The target was small ribosomal subunit protein uS9 from Mesomycoplasma hyopneumoniae.

Target sequence: MNQPELSYYGTGRRKSSVARVTLKHGNGQFKINNRVAKEYLKSDILIKDALQPLSITNTVSEFNIRVNAHGGGISGQAGAIRLGIARALLKVSADYRPGLKVAGMLTRDARAKERKKFGLRKARRARQFSKR

Starting antibody Fv, with heavy (HC) and light (LC) chains each numbered sequentially: VH: QVQLVQSGAEVKKPGASVKVSCKGSGYDFGFYSLHWVRQAPGQRLEWIGEIIPKSGMTKYNQKFKGRVTLTVDISASTAYMELSSLRSEDTAVYYCARELLMKYILEETDIWGQGTLVTVSS VL: DVVMTQSPLSLPVTPGEPASISCRSSQSLLSSNGNNRLNWYLQKPGQSPQLLIYGVSNRASGVPDRFSGSGSGTDFTLKISRVEAEDVGVYYCMQKSRDSATFGQGTKVEIK

This is the structural model for those sequences.
Amino acid sequence: MNQPELSYYGTGRRKSSVARVTLKHGNGQFKINNRVAKEYLKSDILIKDALQPLSITNTVSEFNIRVNAHGGGISGQAGAIRLGIARALLKVSADYRPGLKVAGMLTRDARAKERKKFGLRKARRARQFSKR
Amino acid sequence: QVQLVQSGAEVKKPGASVKVSCKGSGYDFGFYSLHWVRQAPGQRLEWIGEIIPKSGMTKYNQKFKGRVTLTVDISASTAYMELSSLRSEDTAVYYCARELLMKYILEETDIWGQGTLVTVSS
Amino acid sequence: DVVMTQSPLSLPVTPGEPASISCRSSQSLLSSNGNNRLNWYLQKPGQSPQLLIYGVSNRASGVPDRFSGSGSGTDFTLKISRVEAEDVGVYYCMQKSRDSATFGQGTKVEIK
């Protein structure tokens, strides 16, 4: 009898792209919008970029990854997925935070969506740990 | 071409230290964890430890804890294994190996360095 | 620590015949996610080890389909459907946990 599967959720944003990531323990399956990730992203570079948080934590083979992504282009979505995966991993274990932080996996790149509906708001300086 | 090229053979006396280098070329050094494994004459492969280049996180076989240090220099695409307080039983060929963490998703494989013989003798 | 035990330790074979190598772990490798982290490596004479099989049954890129892996829990098997001369060397199973990795003793495959 299998035990109930635990799901770990994370949302990531990059530019106008949003990715809602679900991690479940598994064997490394990776799907985006109900499609195999290689067919969706079509680029091994983008796949490697999106999966960096799992590489950093040495957990690529331990999770199945399901993503609902929208907005922006494929490159922006890959970055959003990367952040979403990193945030989901923090739900798996807080012990992943130091490695992910040092590698810059927990910061949103650029402040493309730092806007509000009213007047000027003092922008908080975003930390830029790495660029892709 | 993807390669891991290790530093040359070393002869050391008991109590000394050795530092073996492992230079990667032809690939993005940060996308792969790096393992160190040794093989003493006539014996099985023995895992020493692992380093994740982008985070610097390490894991060590408890047998070597306190004597081994794994480091990387990402800008030089080079990993290092330093083993201190050498004993005669540390005589072995030392390998670095990259693990393709994405081999379950991409059609790539692990790559091993050529090995570095370390001889510890008085 | 998890102990990996291979059988046989020496395996003389005739080219074209099948070969089978057993690997047993001292504790179950079946994780809570159903994932067995069991790999097979070949070290040809005078060469570095090379990955053959990962995750029990997945062939690494470039590995011929005559190699197959199976098993679960504590008992694992590598099979070579038809041994070729280039298959000589020492075969190792390896378990990998999050905190450690251990190899079997090795099985020396020789042509006879």

All structures and binding outcomes here were computed, and none has experimental support.

## Candidate 1: HC 52 and 57

With HC Ile52Ala and Met57Ile, predicted binding increased greatly over the starting design, the first reference. HC Ile52 had rested against target Ile56 and Asn58, and the smaller alanine kept only Asn58. HC position 57 traded target Gly99 for Thr57.

The antibody also shifted: HC Phe31 left target Gln52 for Leu51 and Ser55, while HC Lys54 lost its hydrogen bond to target Gln52. Trimming the HC loop may have allowed a better seating, though neither substitution was tested alone. Both were carried forward in the new reference.

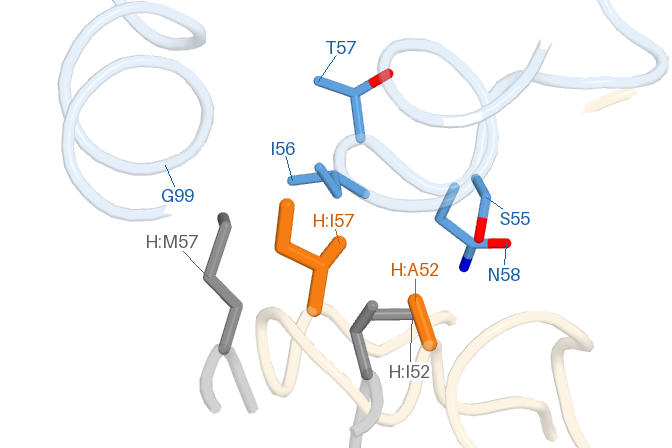
HC Ile52Ala and Met57Ile near target Ile56, Thr57, Asn58 and Gly99, with old side chains gray, new ones orange and target residues blue. Dashes in these pictures mark polar contacts in a single prediction; a bond that most other predictions lack is treated as absent in the text.

## Candidate 2: HC 33, 50 and 107

When HC Ser33Glu, Glu50Ile and Glu107His were introduced, the predicted verdict was severe impairment. In the reference, HC Ser33 hydrogen-bonded to target Asn58, HC Glu50 grazed that same residue, and the HC Glu107 backbone bonded to target Asp44. The candidate could not be placed reliably, so its contacts were unknown. A longer, charged side chain and a hydrophobic one may have been poor neighbors for the amide of target Asn58. The reference stood.

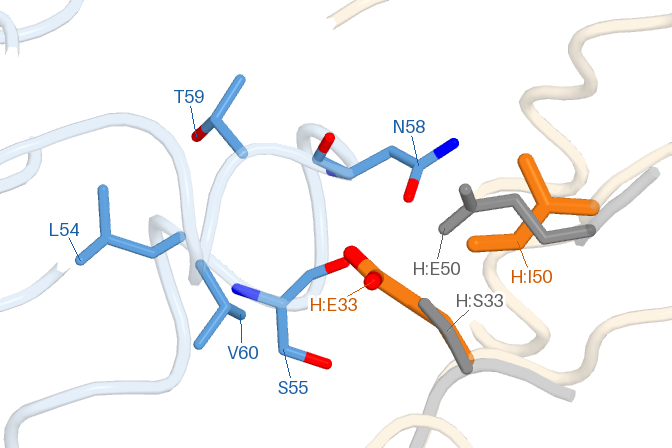
HC Ser33Glu and Glu50Ile near target Ser55, Asn58 and Val60.

## Candidate 3: HC 54 and LC 35

The variant carrying HC Lys54Leu and LC Asn35Ile was predicted to bind about as strongly as the reference. The leucine replaced a marginal contact with target Gln52 by packing against target Ile56. The isoleucine gave up a hydrogen bond to target Asn27 and lay against target Gly26. New packing may have offset the lost polar contact, and neither substitution was kept.

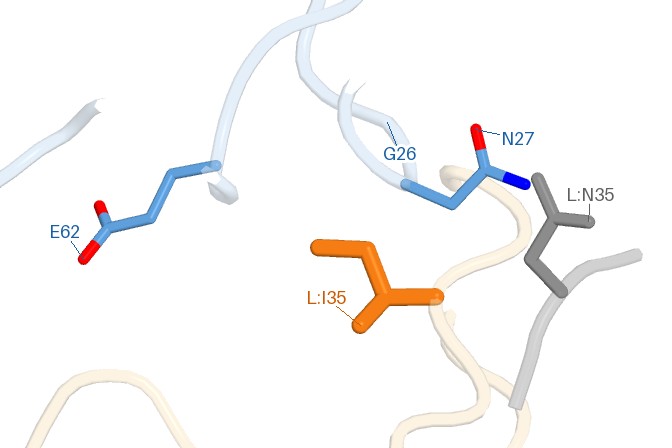
LC Asn35Ile near target Gly26, Asn27 and Glu62, with the old binder overlaid on the new pose.

## Candidate 4: HC 104 and 107

The modeled complex suggested that HC Tyr104Phe with Glu107Pro loosened binding. The tyrosine had nestled among target Gly28, Phe30, Leu51 and Val60, hydrogen-bonding to the Val60 backbone. Phenylalanine, which lacks the hydroxyl, reached only target Asn27 and Gly28, so the hydroxyl may have held the ring in place. Proline, which has no backbone NH, lost the bond to target Asp44. Either loss could have mattered, and the reference was retained.

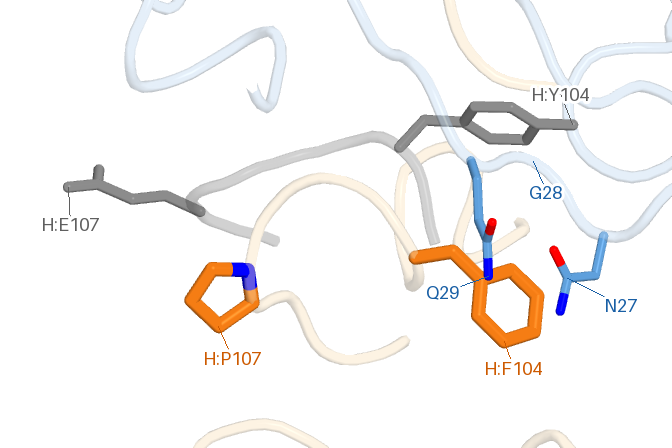
HC Tyr104Phe and Glu107Pro with target Asn27, Gly28 and Gln29, the old binder overlaid on the new pose.

## Candidate 5: HC 59 and LC 36

HC Lys59His with LC Asn36Gln was computed to be roughly equivalent to the reference. The lysine had formed a salt bridge with target Glu62 and a hydrogen bond to the target Asn58 backbone, whereas histidine only brushed Asn58. LC position 36 lost its faint contact with target Asn27. Elsewhere, HC Phe31 and Lys54 regained contacts with target Gln52, perhaps in compensation. Neither substitution was adopted.

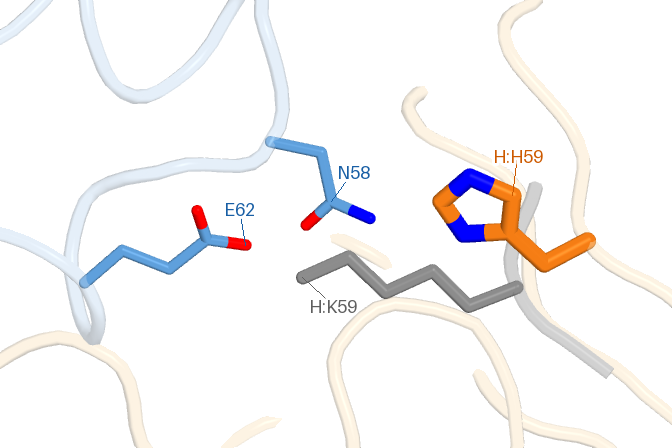
HC Lys59His beside target Asn58 and Glu62.

## Candidate 6: HC 59

With HC Lys59His alone, predicted binding decreased. The salt bridge and backbone hydrogen bond again disappeared, and LC Arg98 also lost its salt bridge to target Glu62. Histidine is shorter than lysine and mostly neutral, so this acidic site probably favored a long, positive side chain. LC Asn36Gln apparently offset the cost in candidate 5, although its own contacts did not explain how. The reference kept its lysine.

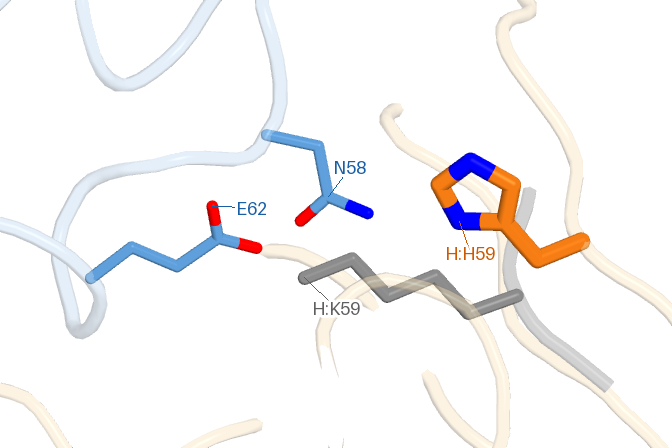
HC Lys59His with target Asn58 and Glu62.

## Candidate 7: HC 52 and 105, LC 35

Introducing HC Ala52Ser, HC Ile105Leu and LC Asn35Ile impaired predicted binding. The serine exchanged packing against target Asn58 for hydrogen bonds to the backbone of target Ser55 and Ile56. HC Ile105 had spanned target Asp44, Ile47 and Lys48, but leucine reached only Ile47. LC position 35 again moved from target Asn27 to Gly26.

The pose changed, and HC Tyr32 lost its hold on target Lys48. Isoleucine's branching may have fitted the target helix better, but the three effects could not be separated. All were discarded.

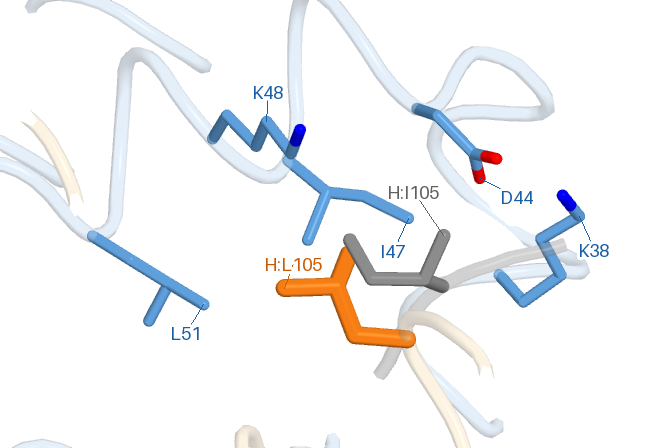
HC Ile105Leu near target Asp44, Ile47 and Lys48.

## Candidate 8: HC 54 and 103, LC 31

The variant with HC Lys54Thr, HC Lys103Tyr and LC Ser31Gln was expected to bind about as well as the reference. None of the original residues had a firm target contact. The new tyrosine lay against target Asn27 and Gly28, while the threonine skimmed target Ile56 and the glutamine target Gly26 and Asn27. HC Glu108 also gained a salt bridge to target Lys48. These extra contacts brought no clear predicted benefit, and the reference stayed.

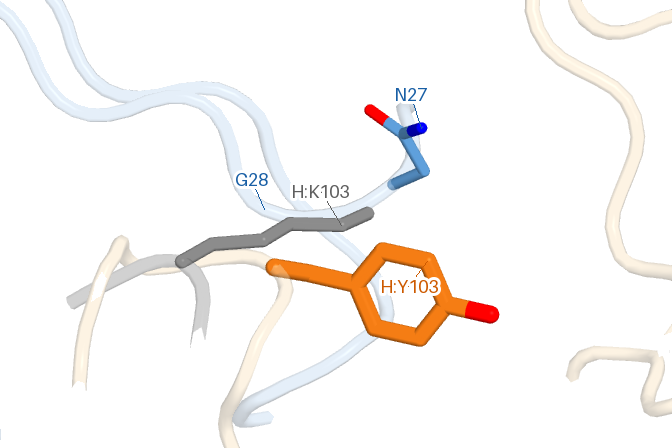
HC Lys103Tyr beside target Asn27 and Gly28.

## Candidate 9: HC 57, 103 and 104

In the modeled complex, HC Ile57Arg, Lys103Pro and Tyr104Lys loosened binding greatly. The arginine kept contact with target Thr57 and extended to target Tyr96 and the Asp95 backbone. Neither the proline nor the new lysine held a lasting contact, so everything HC Tyr104 had supplied was gone. A charged, flexible side chain is a poor match for target Phe30, Leu51 and Val60. As in candidate 4, losing the tyrosine was a plausible but unisolated cause, and nothing was kept.

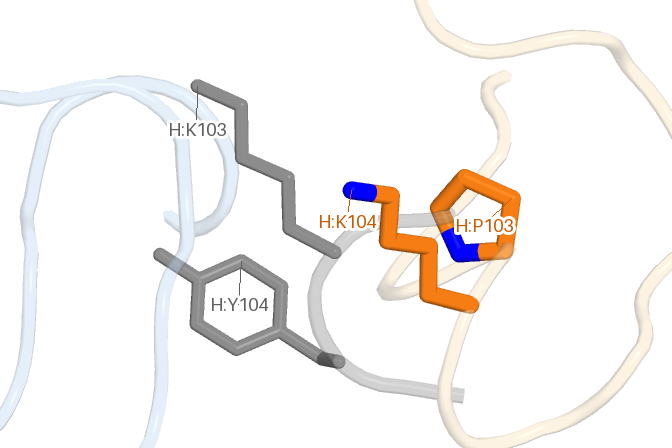
HC Tyr104Lys and Lys103Pro, with the old binder overlaid on the new pose and no target residue near enough to draw.

## Candidate 10: HC 52

HC Ala52Trp was computed to be far worse than the reference. Alanine's methyl group had fitted against target Asn58, while the tryptophan variant yielded no trustworthy pose. The simplest inference was that the site had no room for a bulky ring, in keeping with candidate 1. Alanine was retained.

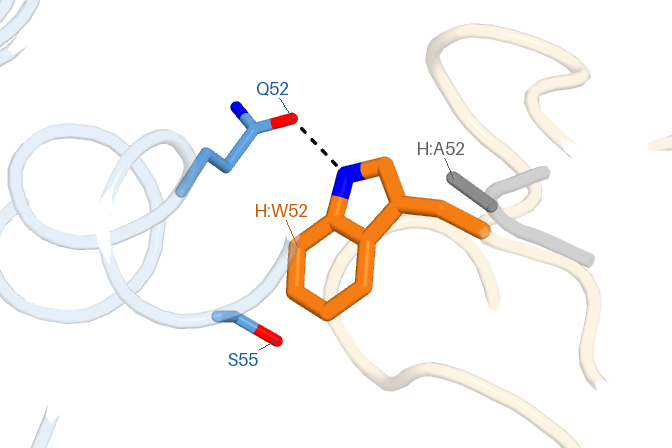
HC Ala52Trp near target Gln52 and Ser55, with the old binder overlaid on the new pose.

## Candidate 11: HC 31 and 50, LC 31

With HC Phe31Tyr, HC Glu50Asn and LC Ser31Met, predicted binding increased slightly. The asparagine hydrogen-bonded to target Asn58, which the glutamate had hardly reached; amides pair readily because each can both donate and accept. The HC Ile57 backbone also gained a bond to that target residue. The methionine reached target Gly26, where the short serine had made no stable contact. The tyrosine kept target Lys48 but exchanged packing against target Leu51 and Ser55 for Gln52. All three entered the new reference.

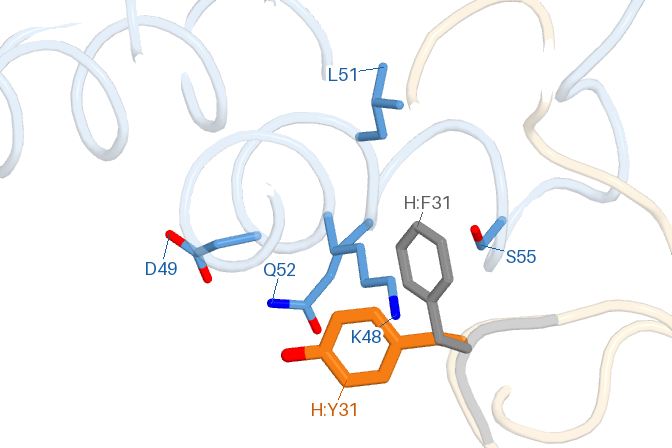
HC Phe31Tyr among target Lys48, Leu51, Gln52 and Ser55.

## Candidate 12: HC 31

When HC Tyr31Phe was introduced, the predicted verdict was improvement. The ring left target Gln52 and returned to Leu51 and Ser55. HC Tyr32 and Leu106 recovered their packing against target Lys48 and Asp44, respectively. The hydroxyl had probably drawn the ring away from its hydrophobic seat.

This reversal implied that candidate 11 had gained through HC Glu50Asn, LC Ser31Met or both, despite the tyrosine. Candidate 12 became the reference.

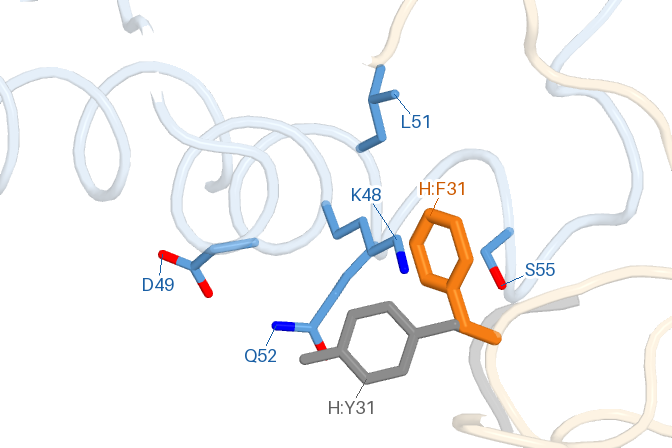
HC Tyr31Phe among target Lys48, Leu51, Gln52 and Ser55.

## Candidate 13: HC 58 and 101

The variant with HC Thr58Leu and Leu101Ile was predicted, with some doubt, to bind less strongly than the reference. The substituted residues' contacts did not explain this, since HC position 58 still grazed target Asn58 and HC position 101 still met target Val60. The pose moved, however, and HC Met102 reached target Gly28, Phe30 and Leu51 while HC Tyr104 lost its packing against Gly28. Any cost may therefore have been indirect. The reference was unchanged.

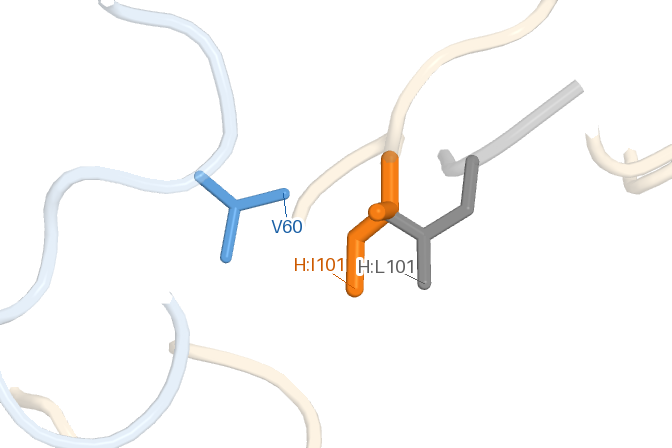
HC Leu101Ile beside target Val60.

## Candidate 14: HC 54 and 57

The modeled complex suggested that HC Lys54Ala with Ile57Met left binding essentially unchanged. Alanine, like the lysine before it, made only glancing contact. Methionine preserved the packing against target Thr57 and the backbone bond to target Asn58, while its side chain exchanged Asn58 for target Tyr96. This tolerance hinted that HC Ile52Ala had mattered more in candidate 1, although the backgrounds differed. Neither substitution was kept.

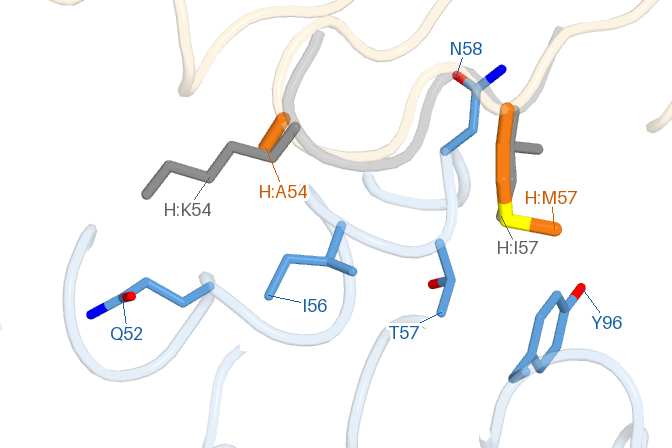
HC Ile57Met and Lys54Ala near target Gln52, Ile56, Thr57, Asn58 and Tyr96.

## What the predictions favored

The best design was candidate 12, carrying HC Glu50Asn, Ile52Ala and Met57Ile together with LC Ser31Met. It was predicted to bind far better than the starting antibody, through a confidently modeled interface.

Final sequence: VH: QVQLVQSGAEVKKPGASVKVSCKGSGYDFGFYSLHWVRQAPGQRLEWIGNIAPKSGITKYNQKFKGRVTLTVDISASTAYMELSSLRSEDTAVYYCARELLMKYILEETDIWGQGTLVTVSS VL: DVVMTQSPLSLPVTPGEPASISCRSSQSLLMSNGNNRLNWYLQKPGQSPQLLIYGVSNRASGVPDRFSGSGSGTDFTLKISRVEAEDVGVYYCMQKSRDSATFGQGTKVEIK

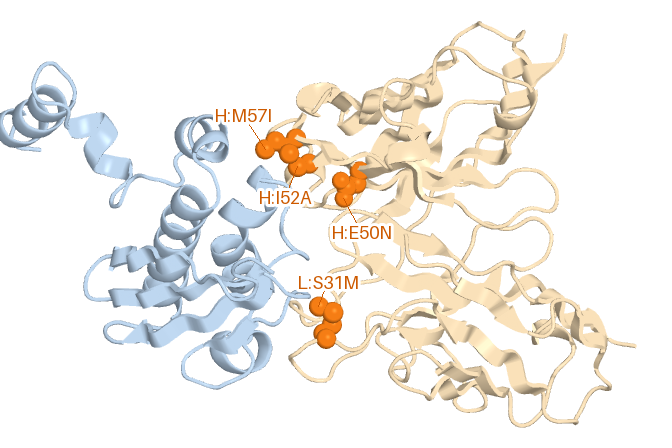
The final complex, with the target pale blue, the binder pale orange and side chains that differ from the start as orange spheres.

The predictions favored aromatic and hydrophobic contacts around target Leu51. HC Phe31 lay along the helix bearing target Lys48, Leu51 and Ser55, and did better there than tyrosine. HC Tyr104 packed among target Phe30, Leu51 and Val60 while bonding to the target backbone at Gly28 and Val60. Alongside them, HC Tyr32 held target Lys48, and HC Ile105 covered target Asp44 and Ile47.

Around target Asn58, the favored arrangement was compact and polar: serine at HC 33 and asparagine at HC 50 as hydrogen-bond partners, a small alanine at HC 52, and isoleucine or methionine at HC 57. Lysine at HC 59 supplied the reach and charge for target Glu62, while LC Met31 covered the target loop at Gly26 and Asn27. HC 54 appeared tolerant of varied side chains.

The clearest things to avoid, each isolated by a single substitution, were tryptophan at HC 52, histidine on its own at HC 59 and tyrosine at HC 31. Combined substitutions also argued, less directly, against replacing HC Tyr104 or placing glutamate at HC 33 together with isoleucine at HC 50.